# Nuclear transport factor 2 family protein: a minibinder, mutant by mutant

The target was a nuclear transport factor 2 family protein from an Alphaproteobacteria bacterium.

Target sequence: MNDIDLGRHSPSAVWEEHVHAEFVLKDADAILRTMVAEPYVFCIPSGMCAKGRAEVREFYARHFLPNIPSDLKLMPLSRATGSDRLVEEFVVRFTHSIRMDWILPDLPPTGRKAEFVLVAVIGFRHGKVSHEHIHWDHAALLGQLGFIDQPFAHAGVTSAARLLKLCDGFGVC

Starting binder sequence: MIEFDEDDDEFDRMMKKRLEDALKDVDNMSDEEFKAFLKSAKAIYYQFLLSQFGLDDYLEKRKR

Predicted complex (target, then binder):
């Protein structure tokens, strides 16, 4: 509740350590070291939910880290921070070349390309990640992959690309 | 060092530009600046960016 951001203990710094553990180290124990004693992770559109360190470790070790396509890329767009909260917006891109439990449970790989907006809403307690609410444009994703064929899916299937053009054109995300 | 392709879409161009800017930033640091940088959250972000292009050990090599 101080007005001073002390750098490495800020929500942004802790989140960057967390993301680094996820996508650079790819190490579930490194991920958990950035988290509280009883964290939770909820991937809202897929319904994948883990509560407590054992389940959260299992989520990362078995359902997340092995299920990242080799060509997956993340484009950070914008970030907002509060004292106990961080929201980061990404465009996510990959080829759906493997089963991906955390985002597309029980669906076979399609070989098709995905590019969609994802928003991470992250809570903190005592300088560590306490919980994650992961949101993404599920209709766009399912439409891009051919699992749904609806007017609304069609309208949104290009939203990530259109957003990137706006960000580039206005110089801001 | 970063190759831009005419066929790159907006995502690829923006990512490659961010990478190019990060590499130039690191290359322009004095040794003293680099040591301070390695302790910062910015270095963690740069490592994340570098790893997306298979340049996982770029910062380690700079230490020489």
């Amino acid at each position: 509740m101080n007005d001073i951001d002390l750098g490495r203990h800020s929500p942004s710094a802790v989140w960057e350590e967390h993301v680094h553990a996820e996508f650079v180290l790819k190490d579930a124990d490194a991920i958990l070291r950035t988290m509280v004693a009883e964290p939770y992770v909820f991937c809202i559109p897929s319904g994948m939910c883990a509560k407590g360190r054992a389940e959260v470790r299992e989520f990362y070790a078995r359902h997340f880290l092995p299920n990242i396509p080799s060509d997956l890329k993340l484009m950070p767009l914008s970030r907002a921070t509060g004292s106990d909260r961080l929201v980061e917006e990404f465009v996510v891109r990959f080829t759906h070349s493997i089963r991906m439990d955390w985002i597309l449970p029980d669906l076979p790989p399609t070989g098709r390309k995905a590019e969609f907006v994802l928003v991470a809403v992250i809570g903190f307690r005592h300088g560590k990640v306490s919980h994650e609410h992961i949101h993404w444009d599920h209709a766009a994703l399912l439409g891009q992959l051919g699992f749904i064929d609806q007017p609304f899916a069609h309208a949104g299937v290009t939203s990530a690309a259109r957003l990137l053009k706006l960000c580039d054109g206005f110089g801001v995300c | 060092m970063i190759e831009f392709d005419e066929d790159d879409d907006e995502f690829d161009r923006m990512m490659k530009k961010r990478l190019e800017d990060a590499l130039k930033d690191v290359d322009n640091m004095s040794d003293e600046e680099f040591k301070a940088f390695l302790k910062s959250a910015k270095a963690i972000y740069y490592q994340f960016l570098l790893s997306q292009f298979g340049l996982d050990d770029y910062l380690e090599k700079r230490k020489r």

Everything that follows, structures and outcomes alike, was computed rather than measured: the outcomes are a model's predictions of binding, judged from how it scored each interface.

## Binder helix 3 beside the target's first helix

The first mutant carried one substitution in the binder, A to L at position 41, at the start of helix 3. It was a poorer predicted binder than the starting design, which remained the current lead. The original A41 packed against A13 on a target helix. L41 still touched A13, but the whole binder shifted in the modelled pose. A likely reason is size: leucine is much bulkier than alanine, and the small side chain may have suited the close approach here.

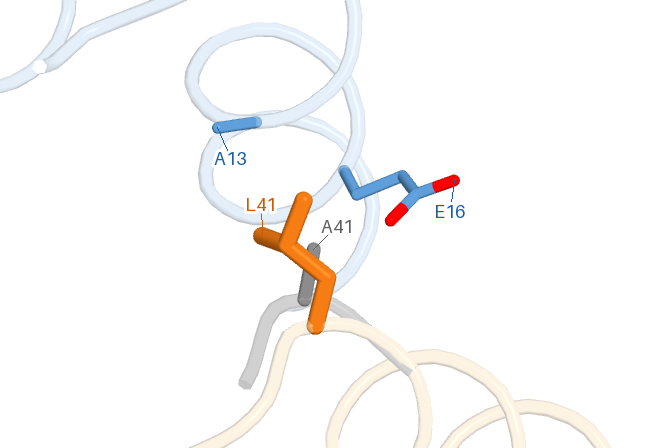
A to L at position 41, with the old side chain in gray, the new one in orange and the target's A13 and E16 in blue. Throughout, dashed lines are the polar contacts of just the one model drawn; the text follows the consensus of the predictions, so the two can differ.

The next mutant combined K to W at position 39, at the end of helix 2, with S to Y at position 51, on helix 3. Together they were predicted to weaken binding severely, and the current lead was unchanged. Before, K39 had no lasting contact with the target, while the small S51 sat against the target's V24. Afterwards the model could not place the binder with any confidence, so the new contacts cannot be read. Two large aromatic rings had replaced smaller or charged side chains, but the pair does not show which one did the harm.

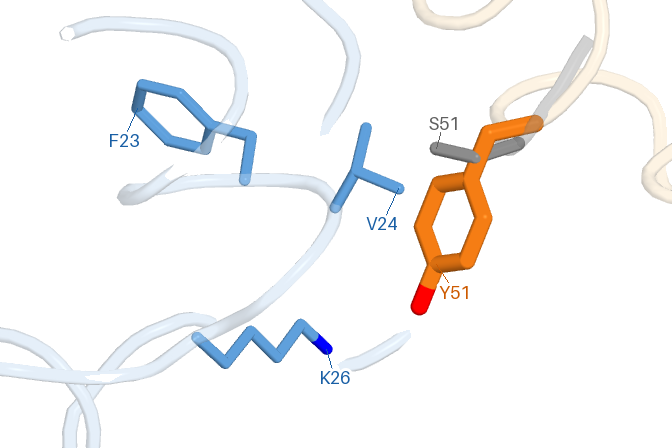
S to Y at position 51, with the target's F23, V24 and K26.

## The strand from K73 to P76, and the two helices that meet it

Next came M to F at position 15, on the binder's helix 1. The modelled interface improved, and this mutant became the current lead, so F15 was carried forward. M15 had touched only M75 on the target strand. F15 lay against K73, L74, M75 and P76. The probable reason is that a broad aromatic ring covers more of this largely nonpolar stretch than methionine's thin chain does.

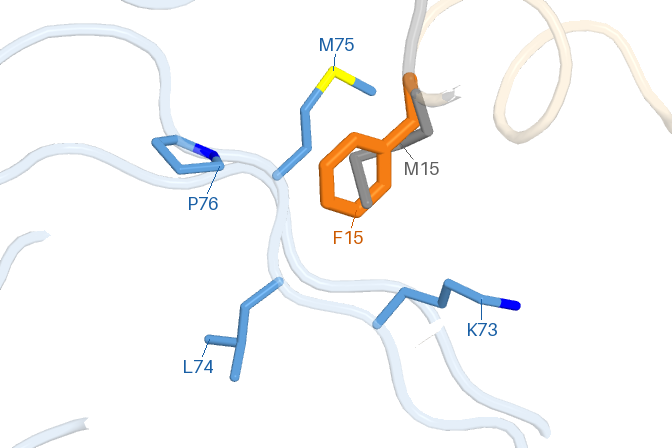
M to F at position 15, with the target's K73, L74, M75 and P76.

On helix 3, the following mutant had Q to G at position 47. This was predicted to be harmless, neither helping nor hurting noticeably, and the current lead stayed in place. Q47 had made a hydrogen bond to the target's H20. G47, with no side chain to offer, lost it and made only slight contact with V24. Elsewhere, binder residue F11 gained contact with the target's E115, and F48 with V24. Those gains may have offset the lost hydrogen bond.

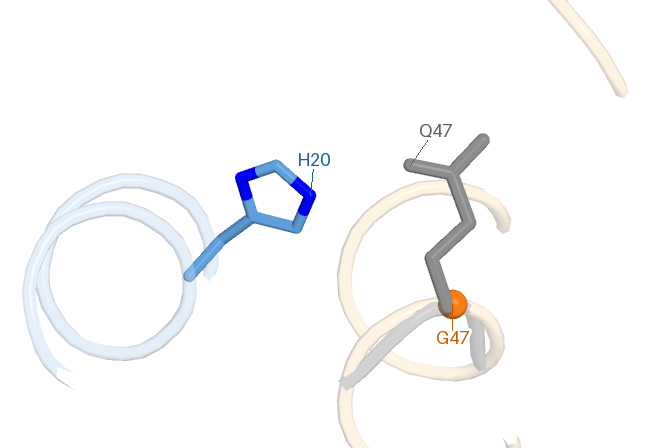
Q to G at position 47, with the target's H20.

Position 15 was then changed again, from F to L. Binding was predicted to weaken, and F15 stayed in the current lead. Where F15 had reached four target residues, L15 reached only K73 and M75, giving up L74 and P76. Leucine is just as greasy as phenylalanine, so the loss probably came from its smaller size and the missing ring rather than from polarity.

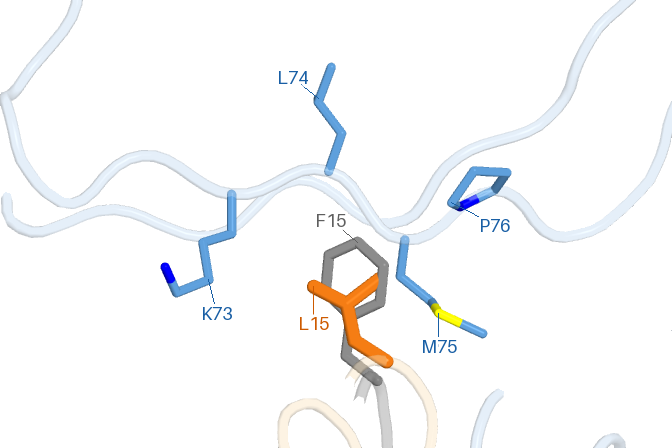
F to L at position 15, with the target's K73, L74, M75 and P76.

Another mutant paired F to M at position 15 with A to I at position 41. The pair made a poorer predicted binder, and the current lead kept both F15 and A41. M15 fell back to touching M75 alone. I41, by contrast, gained neighbors, packing on the target's G7 and E16 as well as A13. Binder residue Y45 lost its packing on E16 and P76. The shrunken contact at position 15 is a plausible cause, but the two substitutions were not separated.

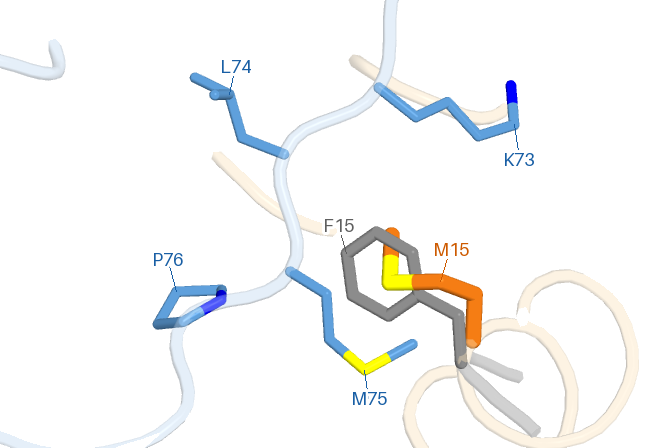
F to M at position 15, with the target's K73, L74, M75 and P76.

Toward the end of helix 3, one mutant had Q to L at position 52. It was predicted to be very harmful, and the current lead was kept. The side chain of Q52 had made a hydrogen bond to the backbone of the target's L74 while packing on K73. L52 kept the packing but had no polar group with which to make the bond. That loss is the likeliest explanation, since leucine and glutamine are of similar size.

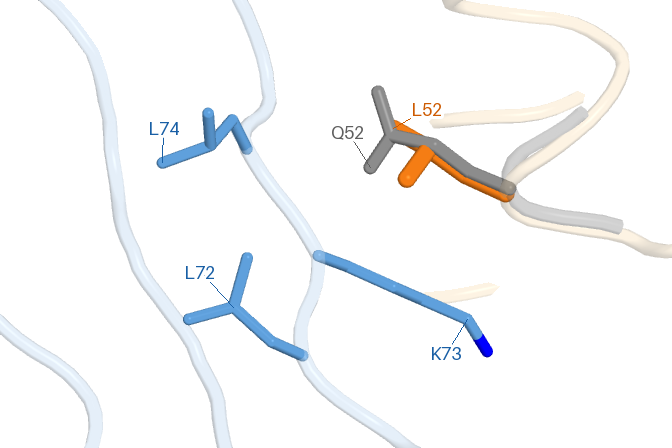
Q to L at position 52, with the target's L72, K73 and L74.

## The middle of helix 3 and the end of helix 2

The next mutant held two substitutions, K to P at position 39 and Y to G at position 45. The modelled interface deteriorated badly, and neither was carried forward. Y45 had been a busy residue, packing on the target's E16, V19 and P76 and making a hydrogen bond to E88. G45 kept no more than a trace of contact with E16, and the binder's pose shifted. P39, like K39, had no lasting contact. The emptied space at position 45 may well have mattered, but proline is also a poor fit within helices, so the blame cannot be divided.

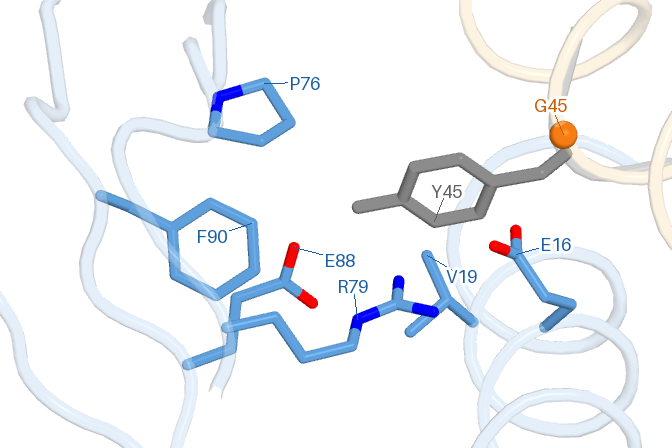
Y to G at position 45, with the target's E16, V19, P76, R79, E88 and F90.

Also on helix 3, L to F at position 49 was tried alone. It was predicted to impair binding by a wide margin, and L49 was retained in the current lead. L49 had packed on the target's P76, whereas F49 settled into no lasting contact at all. The larger ring probably did not fit in the space leucine had filled. Small gains elsewhere, such as F11 touching E115 and Q47 packing on H20, did not make up for it.

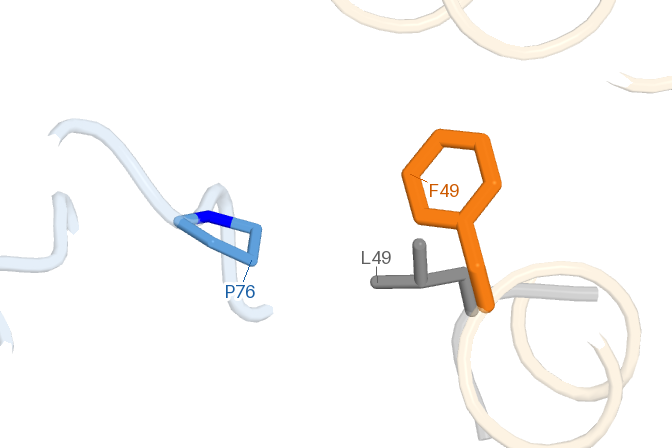
L to F at position 49, with the target's P76.

Position 39 was then changed by itself, from K to I. This single substitution was again predicted to weaken binding greatly, and K39 remained. Neither side chain had a lasting contact with the target, so the contacts do not explain the result. One cautious inference is that this position favors a charged side chain over a greasy one, perhaps for the binder's own sake.

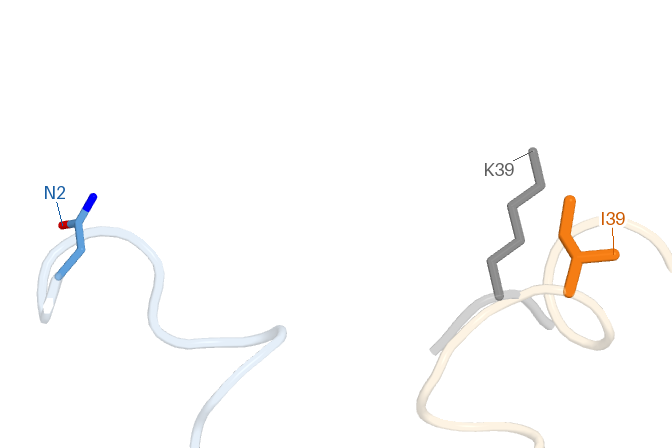
K to I at position 39, with the target's N2.

## Helix 1 near L164 and K165, and helix 3 near K73

Two substitutions came together in the next mutant: M to R at position 14, on helix 1, and A to P at position 41, at the start of helix 3. The pair was a better predicted binder and became the current lead, carrying R14 and P41 forward. M14 had packed on the target's M75 and L164; R14 packed on L164 and K165. P41 touched A13, just as A41 had. F11 also gained contact with E115. Arginine beside a lysine is not an obvious gain, and the contacts do not show which substitution helped.

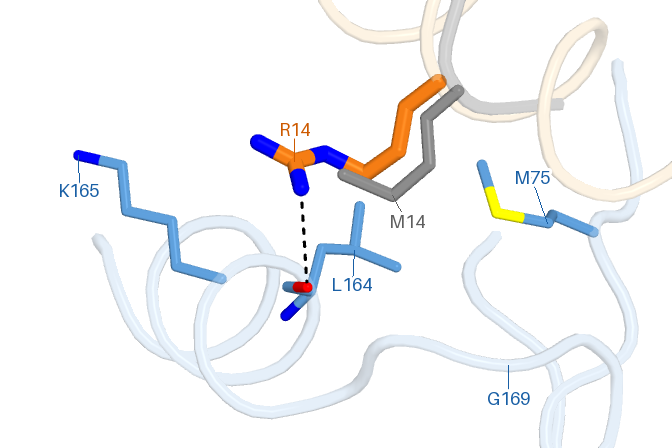
M to R at position 14, with the target's M75, L164, K165 and G169.

On helix 3, another mutant joined K to E at position 42 with F to Y at position 53. The prediction was essentially level with the current lead, which was kept. K42 had formed a salt bridge with the target's E16 while lying near the like-charged R79. E42 lost that salt bridge and scarcely met E16. Y53 packed on K73 as F53 had. Losing one attraction and one repulsion together may have left little net change, though the pair hides any separate effects.

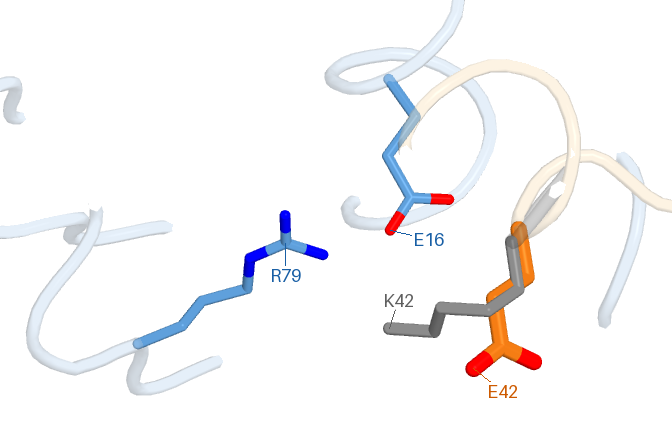
K to E at position 42, with the target's E16 and R79.

Position 52 was revisited, this time going from Q to W. The substitution was predicted to be severely harmful, so Q52 stayed. W52 in fact touched more of the target, adding F23 and L72 to K73 and L74, and its side chain kept a hydrogen bond to the backbone of L74. Meanwhile F11 lost its contact with E115, and F48 its packing on L74. The likely trouble was bulk: the large ring system seems to have crowded its neighbors, and the hydrogen bond alone did not rescue the design.

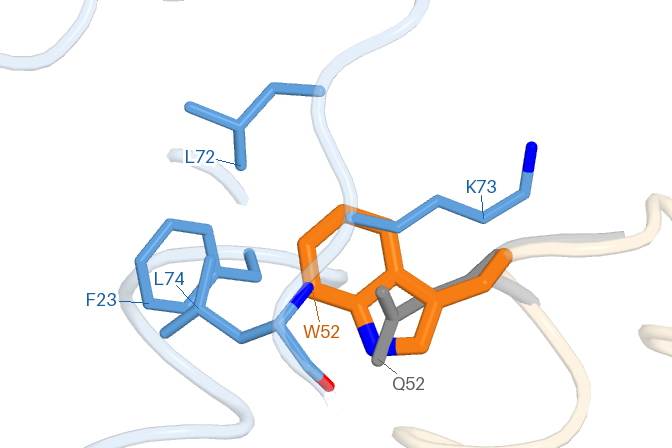
Q to W at position 52, with the target's F23, L72, K73 and L74.

Helix 1 then took two substitutions at once, R to V at position 14 and R to V at position 18. Predicted binding became much weaker, and both arginines were kept. V14 packed on the target's M75, L164 and C167, while V18 left M75 for G169 and F170. The pose shifted, and binder residues D12, Q52 and F53 all lost contacts with K73. Removing two long, positively charged side chains probably unsettled how helix 1 sat, but the share of each is unknown.

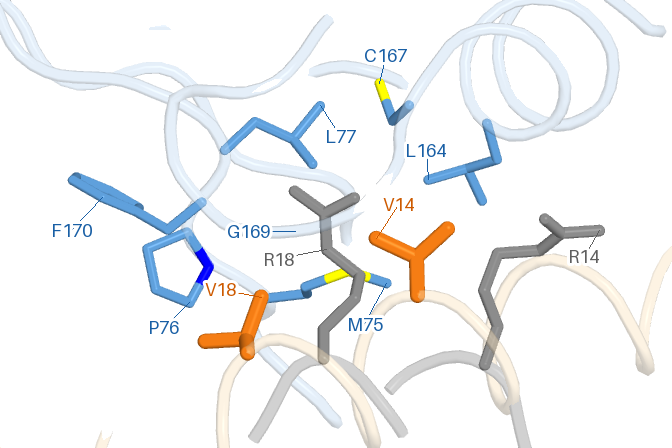
R to V at positions 14 and 18, with the target's M75, P76, L77, L164, C167, G169 and F170.

## Helix 3 at H20, and positions away from the target

On helix 3, the next mutant had I to L at position 44. The modelled interface improved, and L44 entered the current lead. I44 had packed on the target's H20; L44 held that contact and added E17. The two side chains are equally greasy and equal in size, so the different branching of leucine probably let it reach a little further. Y45 lost its packing on P76, evidently at no great cost.

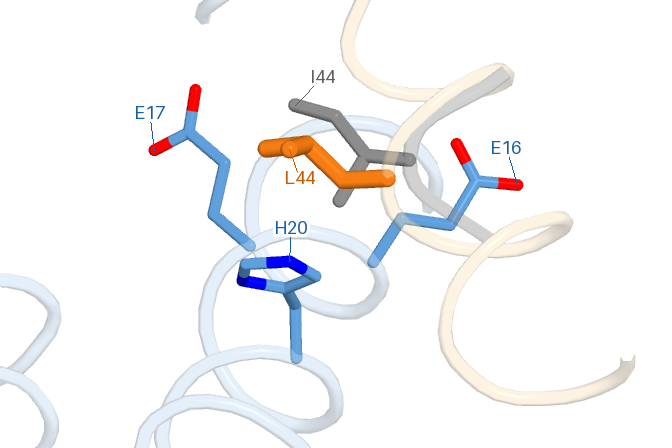
I to L at position 44, with the target's E16, E17 and H20.

Two helix 1 positions were changed together in another mutant, K to R at position 17 and N to K at position 28. They were predicted to be harmless, and the current lead did not change. None of the four side chains, old or new, had a lasting contact with the target. Replacing one positive side chain with another, and adding a charge away from the interface, would be expected to matter little.

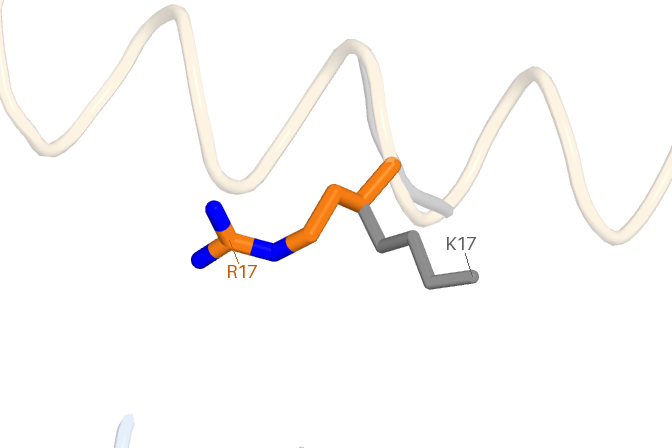
K to R at position 17, with no target residue close enough to be drawn.

The C-terminal residue was the site of the next mutant, R to Q at position 64. Predicted binding was about the same, and R64 was kept. Neither side chain had a lasting contact with the target, so losing this charge had little to act on. K42 regained its salt bridge with E16 in this model, without a visible benefit.

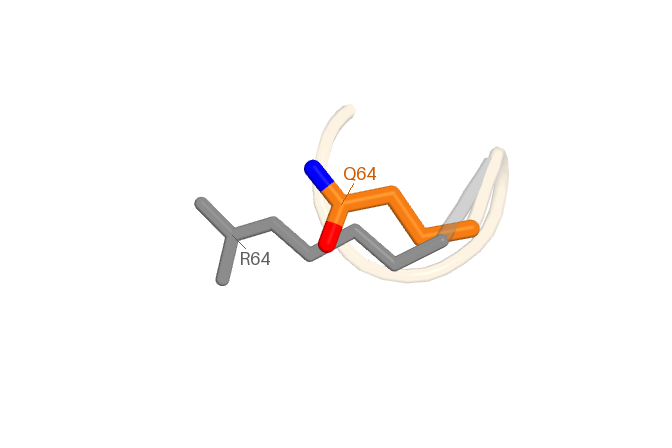
R to Q at position 64, with no target residue close enough to be drawn.

## The complete interface

The best predicted design overall was the one carrying F15, R14, P41 and L44, and it was a far better predicted binder than the starting design.

Final binder sequence: MIEFDEDDDEFDRRFKKRLEDALKDVDNMSDEEFKAFLKSPKALYYQFLLSQFGLDDYLEKRKR

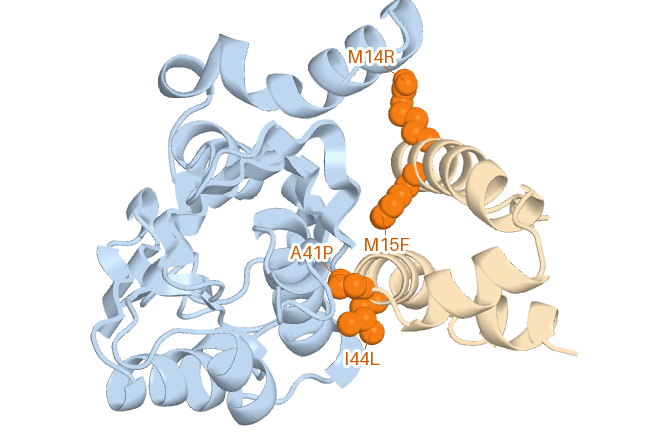
The whole final complex, target in pale blue and binder in pale orange, with the side chains that differ from the start as orange spheres.

## What this target wants from a binder

The predictions favored a large aromatic side chain at position 15, spread over the target's K73 to P76. Leucine did worse there, and so did methionine, though its later trial came with a second substitution. Position 52 favored glutamine, whose moderate size and polar side chain suited the backbone of L74; leucine lost the hydrogen bond, and tryptophan brought too much bulk. At 49, leucine suited P76 better than phenylalanine did. At 44, leucine was preferred to isoleucine beside E17 and H20.

Other lessons carry more doubt. Position 41, beside A13, seemed to disfavor bulky leucine. Isoleucine also appeared in a poorer mutant and proline in a better one, but each had a partner. Arginine at 14 arrived with that proline, and in the final model it packed on L164 and K165 and formed a salt bridge with D168. Keeping arginine at 14 and 18 looks prudent, as does keeping tyrosine at 45, although no mutant isolated any of the three. Lysine at 39 is best left alone, even though its contacts do not say why.

F11, F48, D9 and D12 were never changed. In the final model the two phenylalanines packed on the target, and the two aspartates formed salt bridges with R93, so they are sensible residues to preserve. The hydrogen bond from Q47 to H20 appeared dispensable, and positions 17, 28 and 64 looked tolerant of the polar changes tried. Above all, the predictions favored side chains that fit their neighbors: more contact at one position did not help when the contacts around it were lost.